The target is an alanine acetyltransferase from Pseudoalteromonas, or possibly one domain of it. The binding site runs from the face of a helix onto neighbouring strands and loops, and mixes nonpolar, polar and charged side chains.

Target sequence: MEFATERLVIRPIRHRDSNQLLHLLNLPQVKAYNDYGDSLTDIDLKCMIQMDIERFYERVGGRFCLVCKQSNLIIGCIGFYREDGDIDGIYLGYELAPEHWGNGIMYEALNHLLKQKKQLPFSGTTVLARVSPENQRSLRLLVRLGFGYVSEGLYRLVL

The binder is a nanobody, a single antibody domain whose framework supports three binding loops, CDR1, CDR2 and CDR3.

Starting sequence: EVQLVESGGRLVRTGGSLRLSCAASGFSISTYFMGWFRQAPGKEREVVAAITGGPDVTWHADFVKGRFTISRDNAKNTVYLQMNSLKPEDTAVYYCAAYWIKYAGEDFERKEYWGQGTQVTVSS

A model of the two together, with the target as the first chain:
Amino acid sequence: MEFATERLVIRPIRHRDSNQLLHLLNLPQVKAYNDYGDSLTDIDLKCMIQMDIERFYERVGGRFCLVCKQSNLIIGCIGFYREDGDIDGIYLGYELAPEHWGNGIMYEALNHLLKQKKQLPFSGTTVLARVSPENQRSLRLLVRLGFGYVSEGLYRLVL
Amino acid sequence: EVQLVESGGRLVRTGGSLRLSCAASGFSISTYFMGWFRQAPGKEREVVAAITGGPDVTWHADFVKGRFTISRDNAKNTVYLQMNSLKPEDTAVYYCAAYWIKYAGEDFERKEYWGQGTQVTVSS
């Protein structure tokens, strides 16, 4: 399963993506709003990728890589996961390499991907995102995508 | 209290077989990424095999190339490692681990539980 936009190829994560994703997710600007303390390790990535592949298989989420067409490098990812006991809602998260911020890349990716409804690796119609109030870049993106405010730190889009 | 208890490690000759067991308590293994890891003296801990909590999808490290098989019994809340055609290079402490990661933007959580290990020694 693969999608293409003007500037991106969007595809499911693979085990061989581990090193590029480890580097991306450990960039200080990317992890600024995550509270996991020390950097992610090789073991963390191996387990994360395996669980994301399994989520994809079970249709309860997964992860997509954003590949820049120009450089052929992974520049971001989009993750989905279903929280235990939830039968409709799916949580959305995304990361983009800092040198690509401010150019509409993540909007391009998410706007396209979320319109692929039947090809998405989950059932249900509710997409949720947790974003701290301090993360204004992410908040502006969610609002632009049509997410509505639910409560502090929580936004929702009905597909 | 979450616990993982490995058993079955012992001395065995080259070419022999062992079955390791990992009994879990305090949580259901069906919702976790379960794995066997090993660590030889002076070496880094490495993943040997893993099995997911969902459909029976397994992964095995290349260095065990069809010699080792991970499996689980959800009713007994136990994970197994069947080890065949053992080599001296397989000598290590074997650890059972339960691992769970959620990473979606600012929503991150990591749970990681380890057993105390069981010694496997393969003699020439």

Numbering runs sequentially along each chain and follows no antibody scheme. All structures here are computer models, and the effects on binding are predicted from them, not measured. Each round compares a variant with the reference, the best design so far. Swaps are always in the binder.

## Round 1: G54H

Binder G54, in CDR2, hydrogen-bonds through its backbone to target E58. Swapping it for histidine is predicted to be deleterious, so the starting design remains the reference. The variant cannot be placed reliably on the target, which leaves no contacts to explain the result.

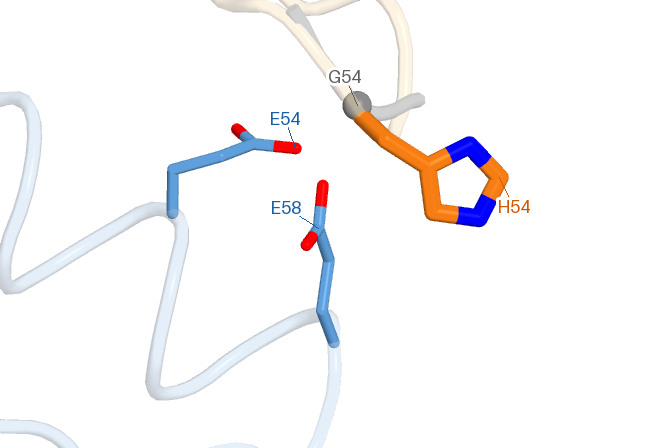
G54H laid onto the earlier design's pose, with the old residue gray, the new one orange, and target E54 and E58 blue. These views use one predicted model apiece and draw its polar contacts as dashes; the discussion ignores those that don't recur across predictions.

## Round 2: Y103G

In CDR3, binder Y103 rests against target L25, N34, Y36, L40, M48 and E95. It also hydrogen-bonds to N34 and, through its backbone, to target R63. With glycine here, the design ranks far higher and becomes the reference.

G103 keeps only the backbone bond, but its neighbours adjust. Binder K102 gains contact with target R55 and a hydrogen bond to the backbone of target R82, and no longer sits near the like charge of target R130. Binder A104 shifts from target Y81 to G93. Removing the ring probably lets the loop settle better, outweighing the contacts given up.

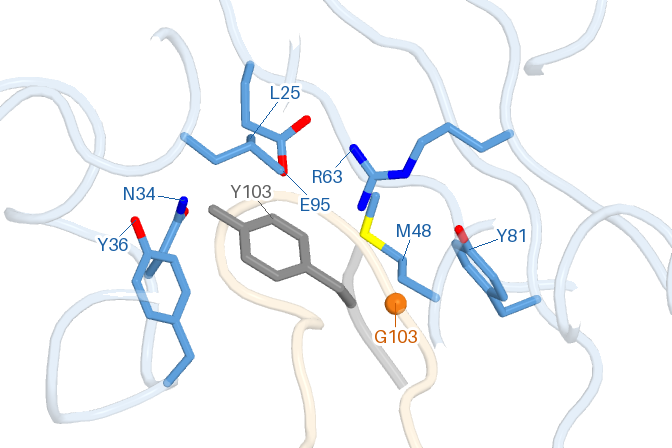
Y103G among target L25, N34, Y36, M48, R63 and E95.

## Round 3: K102R

Binder K102 now lies against target R55 and Y81 and bonds to the R82 backbone. The arginine variant is expected to be a weaker binder, and lysine stays. Of those partners, R102 retains only Y81, and it comes near the positively charged target R130. The broader tip of arginine may suit lysine's niche poorly, despite carrying the same charge.

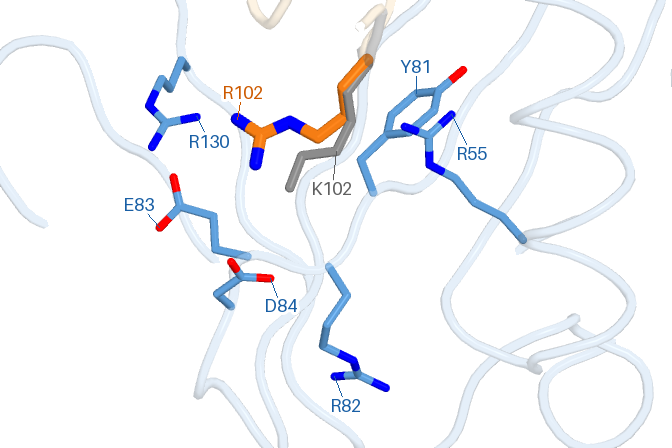
K102R with target R55, Y81, R82 and R130.

## Round 4: F33L

The ring of binder F33, in CDR1, covers target I43, K46 and C47 on the helix. A swap to leucine ranks lower and is dropped. L33 reaches only C47, which suggests that being nonpolar is not enough and that the breadth of the ring matters.

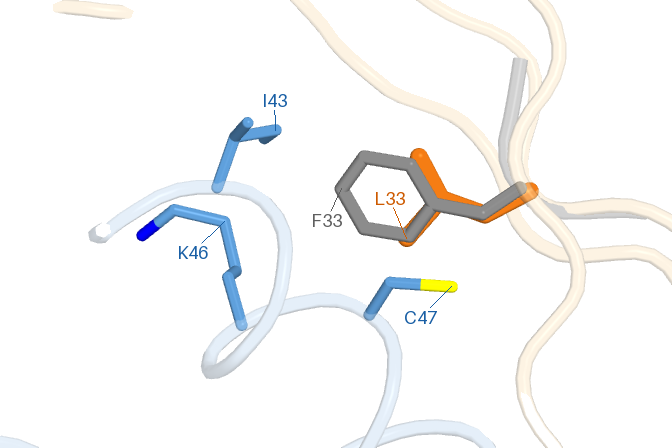
F33L beside target I43, K46 and C47.

## Round 5: G53R

Binder G53, in CDR2, only grazes target E54. Arginine in its place is predicted to be deleterious, leaving the reference unchanged. R53 forms a salt bridge with E54 and touches target M51, but also approaches target R55. Repulsion there, or the loss of glycine's backbone freedom, may cost more than the new contacts return.

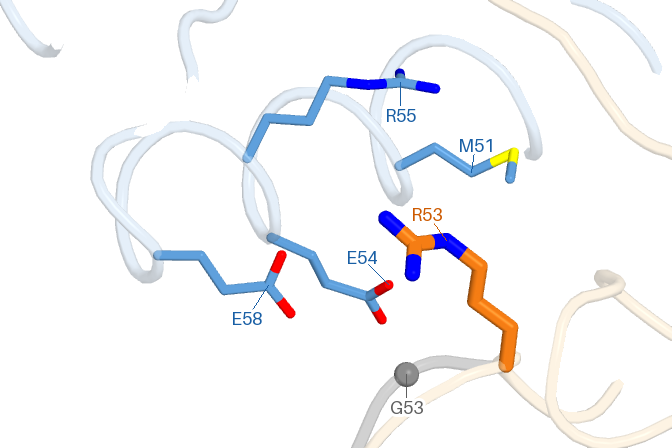
G53R near target M51, E54, R55 and E58.

## Round 6: G53A and G103S

This round swaps binder G53 for alanine and G103 for serine. The former brushes target E54, and the latter bonds through its backbone to target R63. The pair ranks far lower, and both glycines stay. No dependable pose emerges, so contacts offer no explanation, and the loss cannot be divided between the swaps.

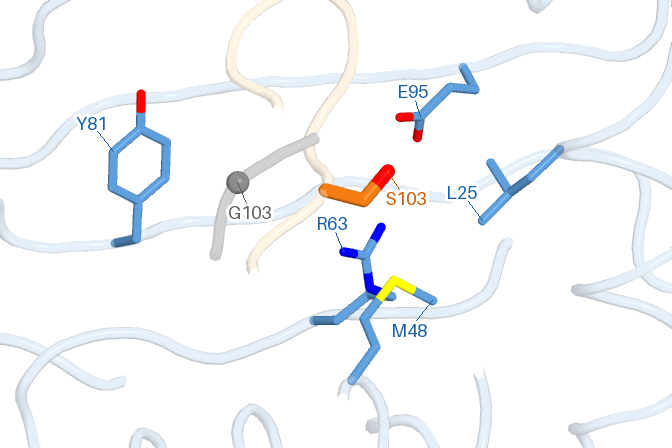
G103S with target L25, M48, R63, Y81 and E95.

## Round 7: P55L

Binder P55, in CDR2, has no consistent contact with the target. Replacing it with leucine is predicted to be beneficial, and the swap is carried forward. L55 leans on target E54 and Y57. Its longer nonpolar side chain plausibly covers surface that proline cannot reach, though releasing proline's backbone constraint could also help.

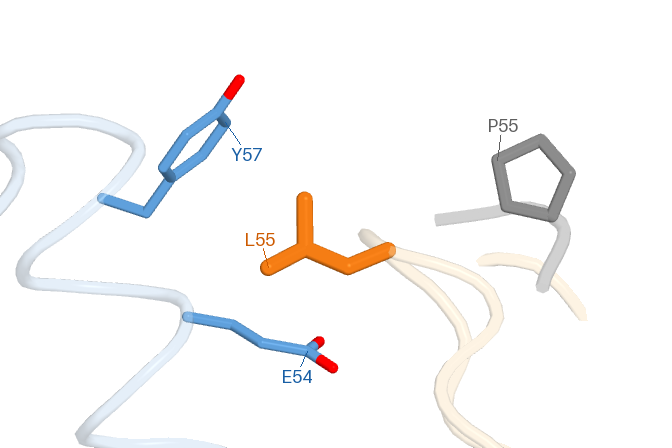
P55L beside target E54 and Y57, with the old binder laid onto the new pose.

## Round 8: Y99L and R110K

Both swaps fall in CDR3. Binder Y99 sits against target I43 and C47, while binder R110 touches target D44 and forms a salt bridge with it. With leucine and lysine respectively, the design is expected to be a stronger binder and takes over as the reference.

L99 and K110 keep the same partners, including the salt bridge. The contacts therefore do not explain the gain, and neither swap can be credited alone.

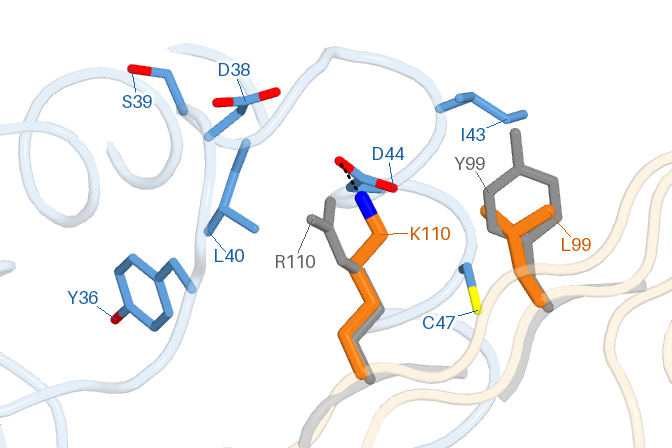
Y99L and R110K with target residues including I43, D44 and C47.

## Round 9: T52R and I101L

Binder T52, in CDR2, touches target Q50 and hydrogen-bonds to target E54. Binder I101, in CDR3, nestles against target D44, C47 and M48, with a backbone bond to target R55. Changing them to arginine and leucine is predicted to be neutral, and neither is kept.

R52 contacts Q50 and makes a salt bridge with E54, while L101 preserves the isoleucine's contacts. However, binder G54 loses a backbone bond to target E54, and binder L55 parts from target Y57. Gains and losses may simply cancel.

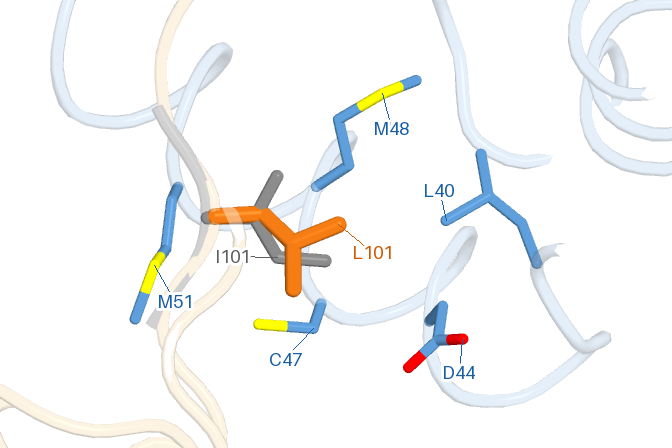
I101L among target L40, D44, C47, M48 and M51.

## Round 10: G103S

In the current reference, the backbone of binder G103 hydrogen-bonds to target R63 and Y81. Serine, now tried alone, ranks lower, so glycine remains.

S103 touches target M48 and keeps the bond to R63, but loses the one to Y81. Next door, binder K102 trades its hold on target R55 and R82 for a salt bridge with target E83. Even a small side chain at 103 appears to disturb the seating of the loop.

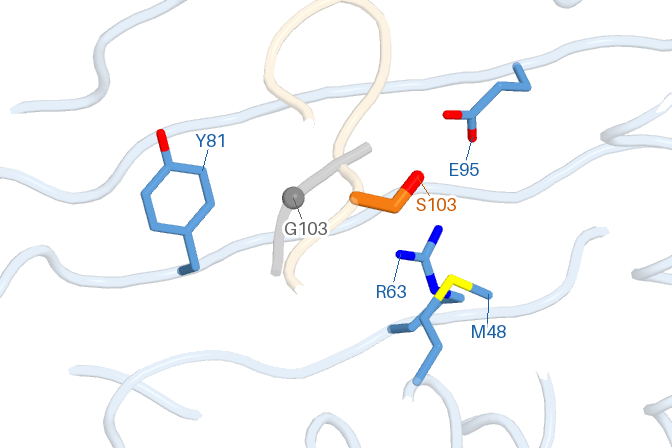
G103S beside target M48, R63, Y81 and E95.

## Round 11: I101V and G103Y

Here binder I101 becomes valine and G103 becomes tyrosine. The isoleucine contacts target D44, C47, M48 and R55, and the glycine bonds to target R63 and Y81. Together the swaps are predicted to be strongly deleterious and are set aside.

Y103 makes broad contact, including with target L25, Y36 and M48, but lacks the bond to Y81. V101 loses D44 and the backbone bond to R55, and binder L99 and K102 lose target C47 and R55 respectively. CDR3 seems to be displaced along much of its length, though each swap's share is unknown.

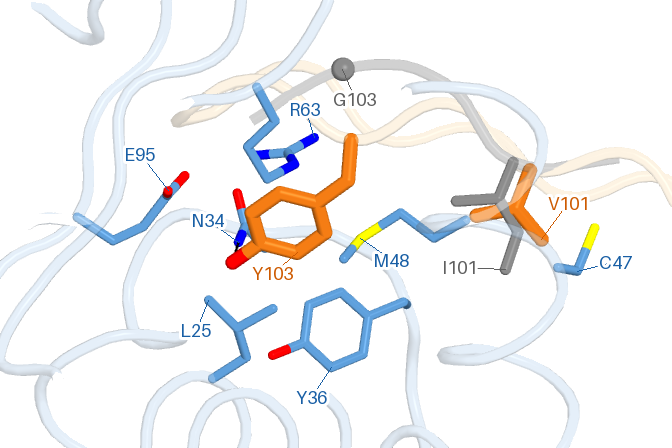
G103Y and I101V among target L25, N34, Y36, C47, M48, R63 and E95.

## Round 12: F33P

Binder F33, which spans target I43, K46 and C47, is swapped for proline. The result is expected to be a much weaker binder, and the reference holds.

P33 touches only target C47 and M51. CDR3 also suffers, losing the contacts of binder I101, K102 and G103 with target C47, R82 and Y81 respectively. Like leucine, proline gives up the ring's coverage, and its constrained backbone may also shift how the loops meet the target.

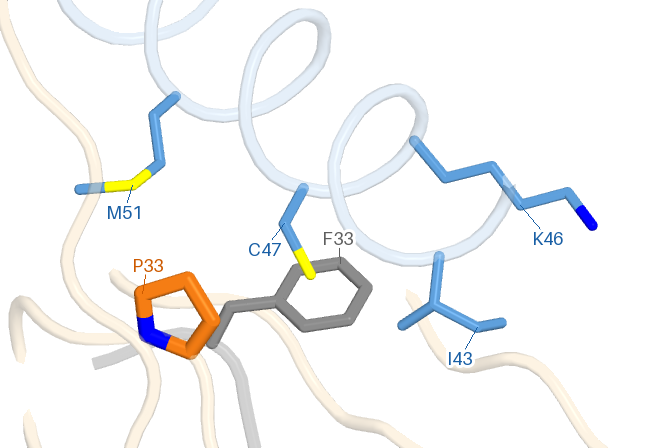
F33P with target I43, K46, C47 and M51.

## Round 13: K102R

This swap returns on a reference that now carries L55, L99 and K110. Binder K102 still contacts target R55, Y81 and the R82 backbone. This time arginine is predicted to be neutral, and lysine is retained.

R102 again keeps Y81 and sits near target R130, but now also forms a salt bridge with target E83. That pairing may offset the losses, showing how a swap's effect can depend on the rest of the design.

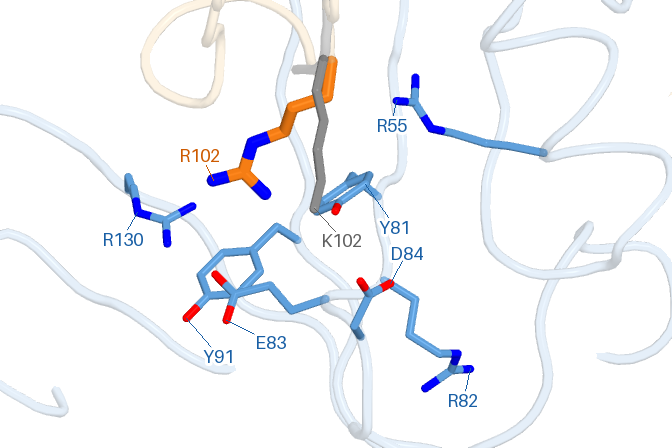
K102R near target R55, Y81, R82, E83 and R130.

## Round 14: G103F

Phenylalanine replaces binder G103, whose backbone bonds to target R63 and Y81. The variant ranks lower and is not carried forward.

F103 presses against target L25, N34, Y36, M48 and E95, but the bond to Y81 disappears. Binder K102 lets go of target R55 and R82, and binder A104 leaves target G93. As with serine and tyrosine, side-chain contacts here seem to come at the expense of the surrounding loop.

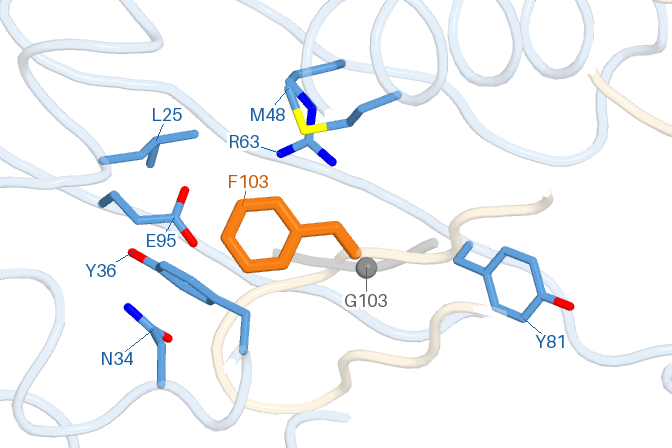
G103F among target L25, N34, Y36, M48, Y81 and E95.

## Round 15: V57Y

Binder V57, in CDR2, touches target Q50. A swap to tyrosine is predicted to be beneficial and enters the reference. Binder Y57 keeps Q50 and extends to target H15. The added reach probably outweighs the accompanying losses, as binder T52 leaves Q50 and binder G54 gives up its backbone bond to target E54.

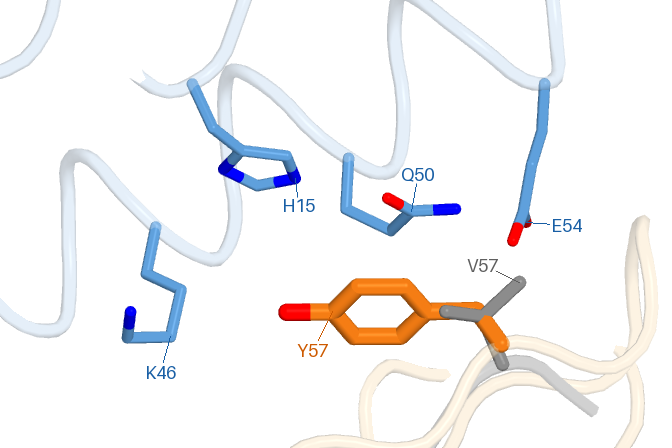
V57Y with target H15, K46, Q50 and E54.

## Round 16: Y57T

Binder Y57, lying against target H15 and Q50, is changed to threonine. This variant is expected to be a weaker binder, so tyrosine stays.

T57 touches and hydrogen-bonds to Q50, and binder T52 regains its contact there. However, H15 is out of reach, and binder L99 loses target I43. Valine and threonine both miss H15 and both rank below tyrosine, suggesting that reach matters more here than an extra hydrogen bond.

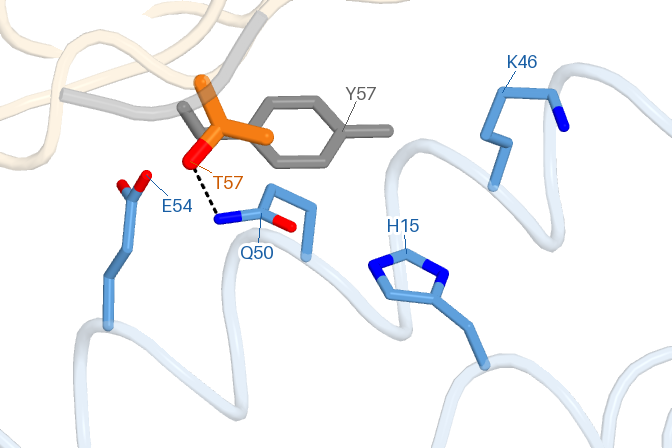
Y57T with target H15, K46, Q50 and E54.

## What this target wants

The best design is the reference from round 15. It carries P55L, V57Y, Y99L, Y103G and R110K, ranks far higher than the start, and has a confidently modelled interface.

Final sequence: EVQLVESGGRLVRTGGSLRLSCAASGFSISTYFMGWFRQAPGKEREVVAAITGGLDYTWHADFVKGRFTISRDNAKNTVYLQMNSLKPEDTAVYYCAALWIKGAGEDFEKKEYWGQGTQVTVSS

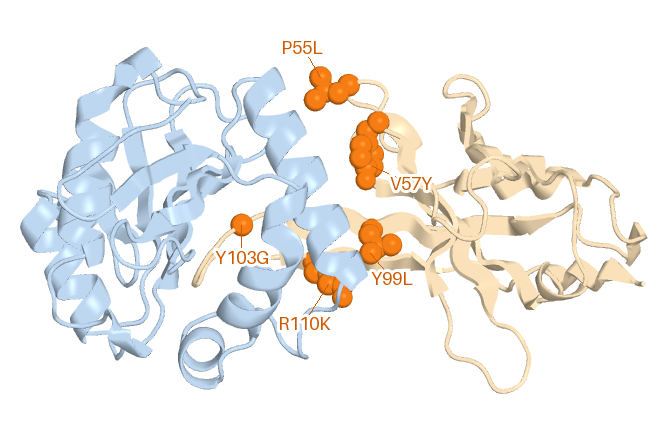
The whole final complex, with the target pale blue, the binder pale orange, and side chains that differ from the start as orange spheres.

CDR3 carries most of the modelled interface. The predictions favor glycine at binder 103, where the backbone bonds to target R63 and Y81, and lysine at 102, where arginine is at best neutral. Binder L99, W100 and I101 supply nonpolar bulk against the target helix, and K110 pairs with target D44, although L99 and K110 are supported only as a pair. Binder E106 hydrogen-bonds to target S132 and N135, binder D107 pairs with target R130, and binder F108 covers target Y36 and L40, but no swap tests these positions.

In the other loops, the predictions favor side chains with breadth or reach: phenylalanine at binder 33 across the helix, leucine at 55 against target E54 and Y57, and tyrosine at 57 extending to target H15. They argue against giving position 103 a side chain, replacing F33 with leucine or especially proline, and putting bulky residues in place of binder G53 or G54. Across the site, they tend to favor added contacts only when the rest of the interface stays largely in place.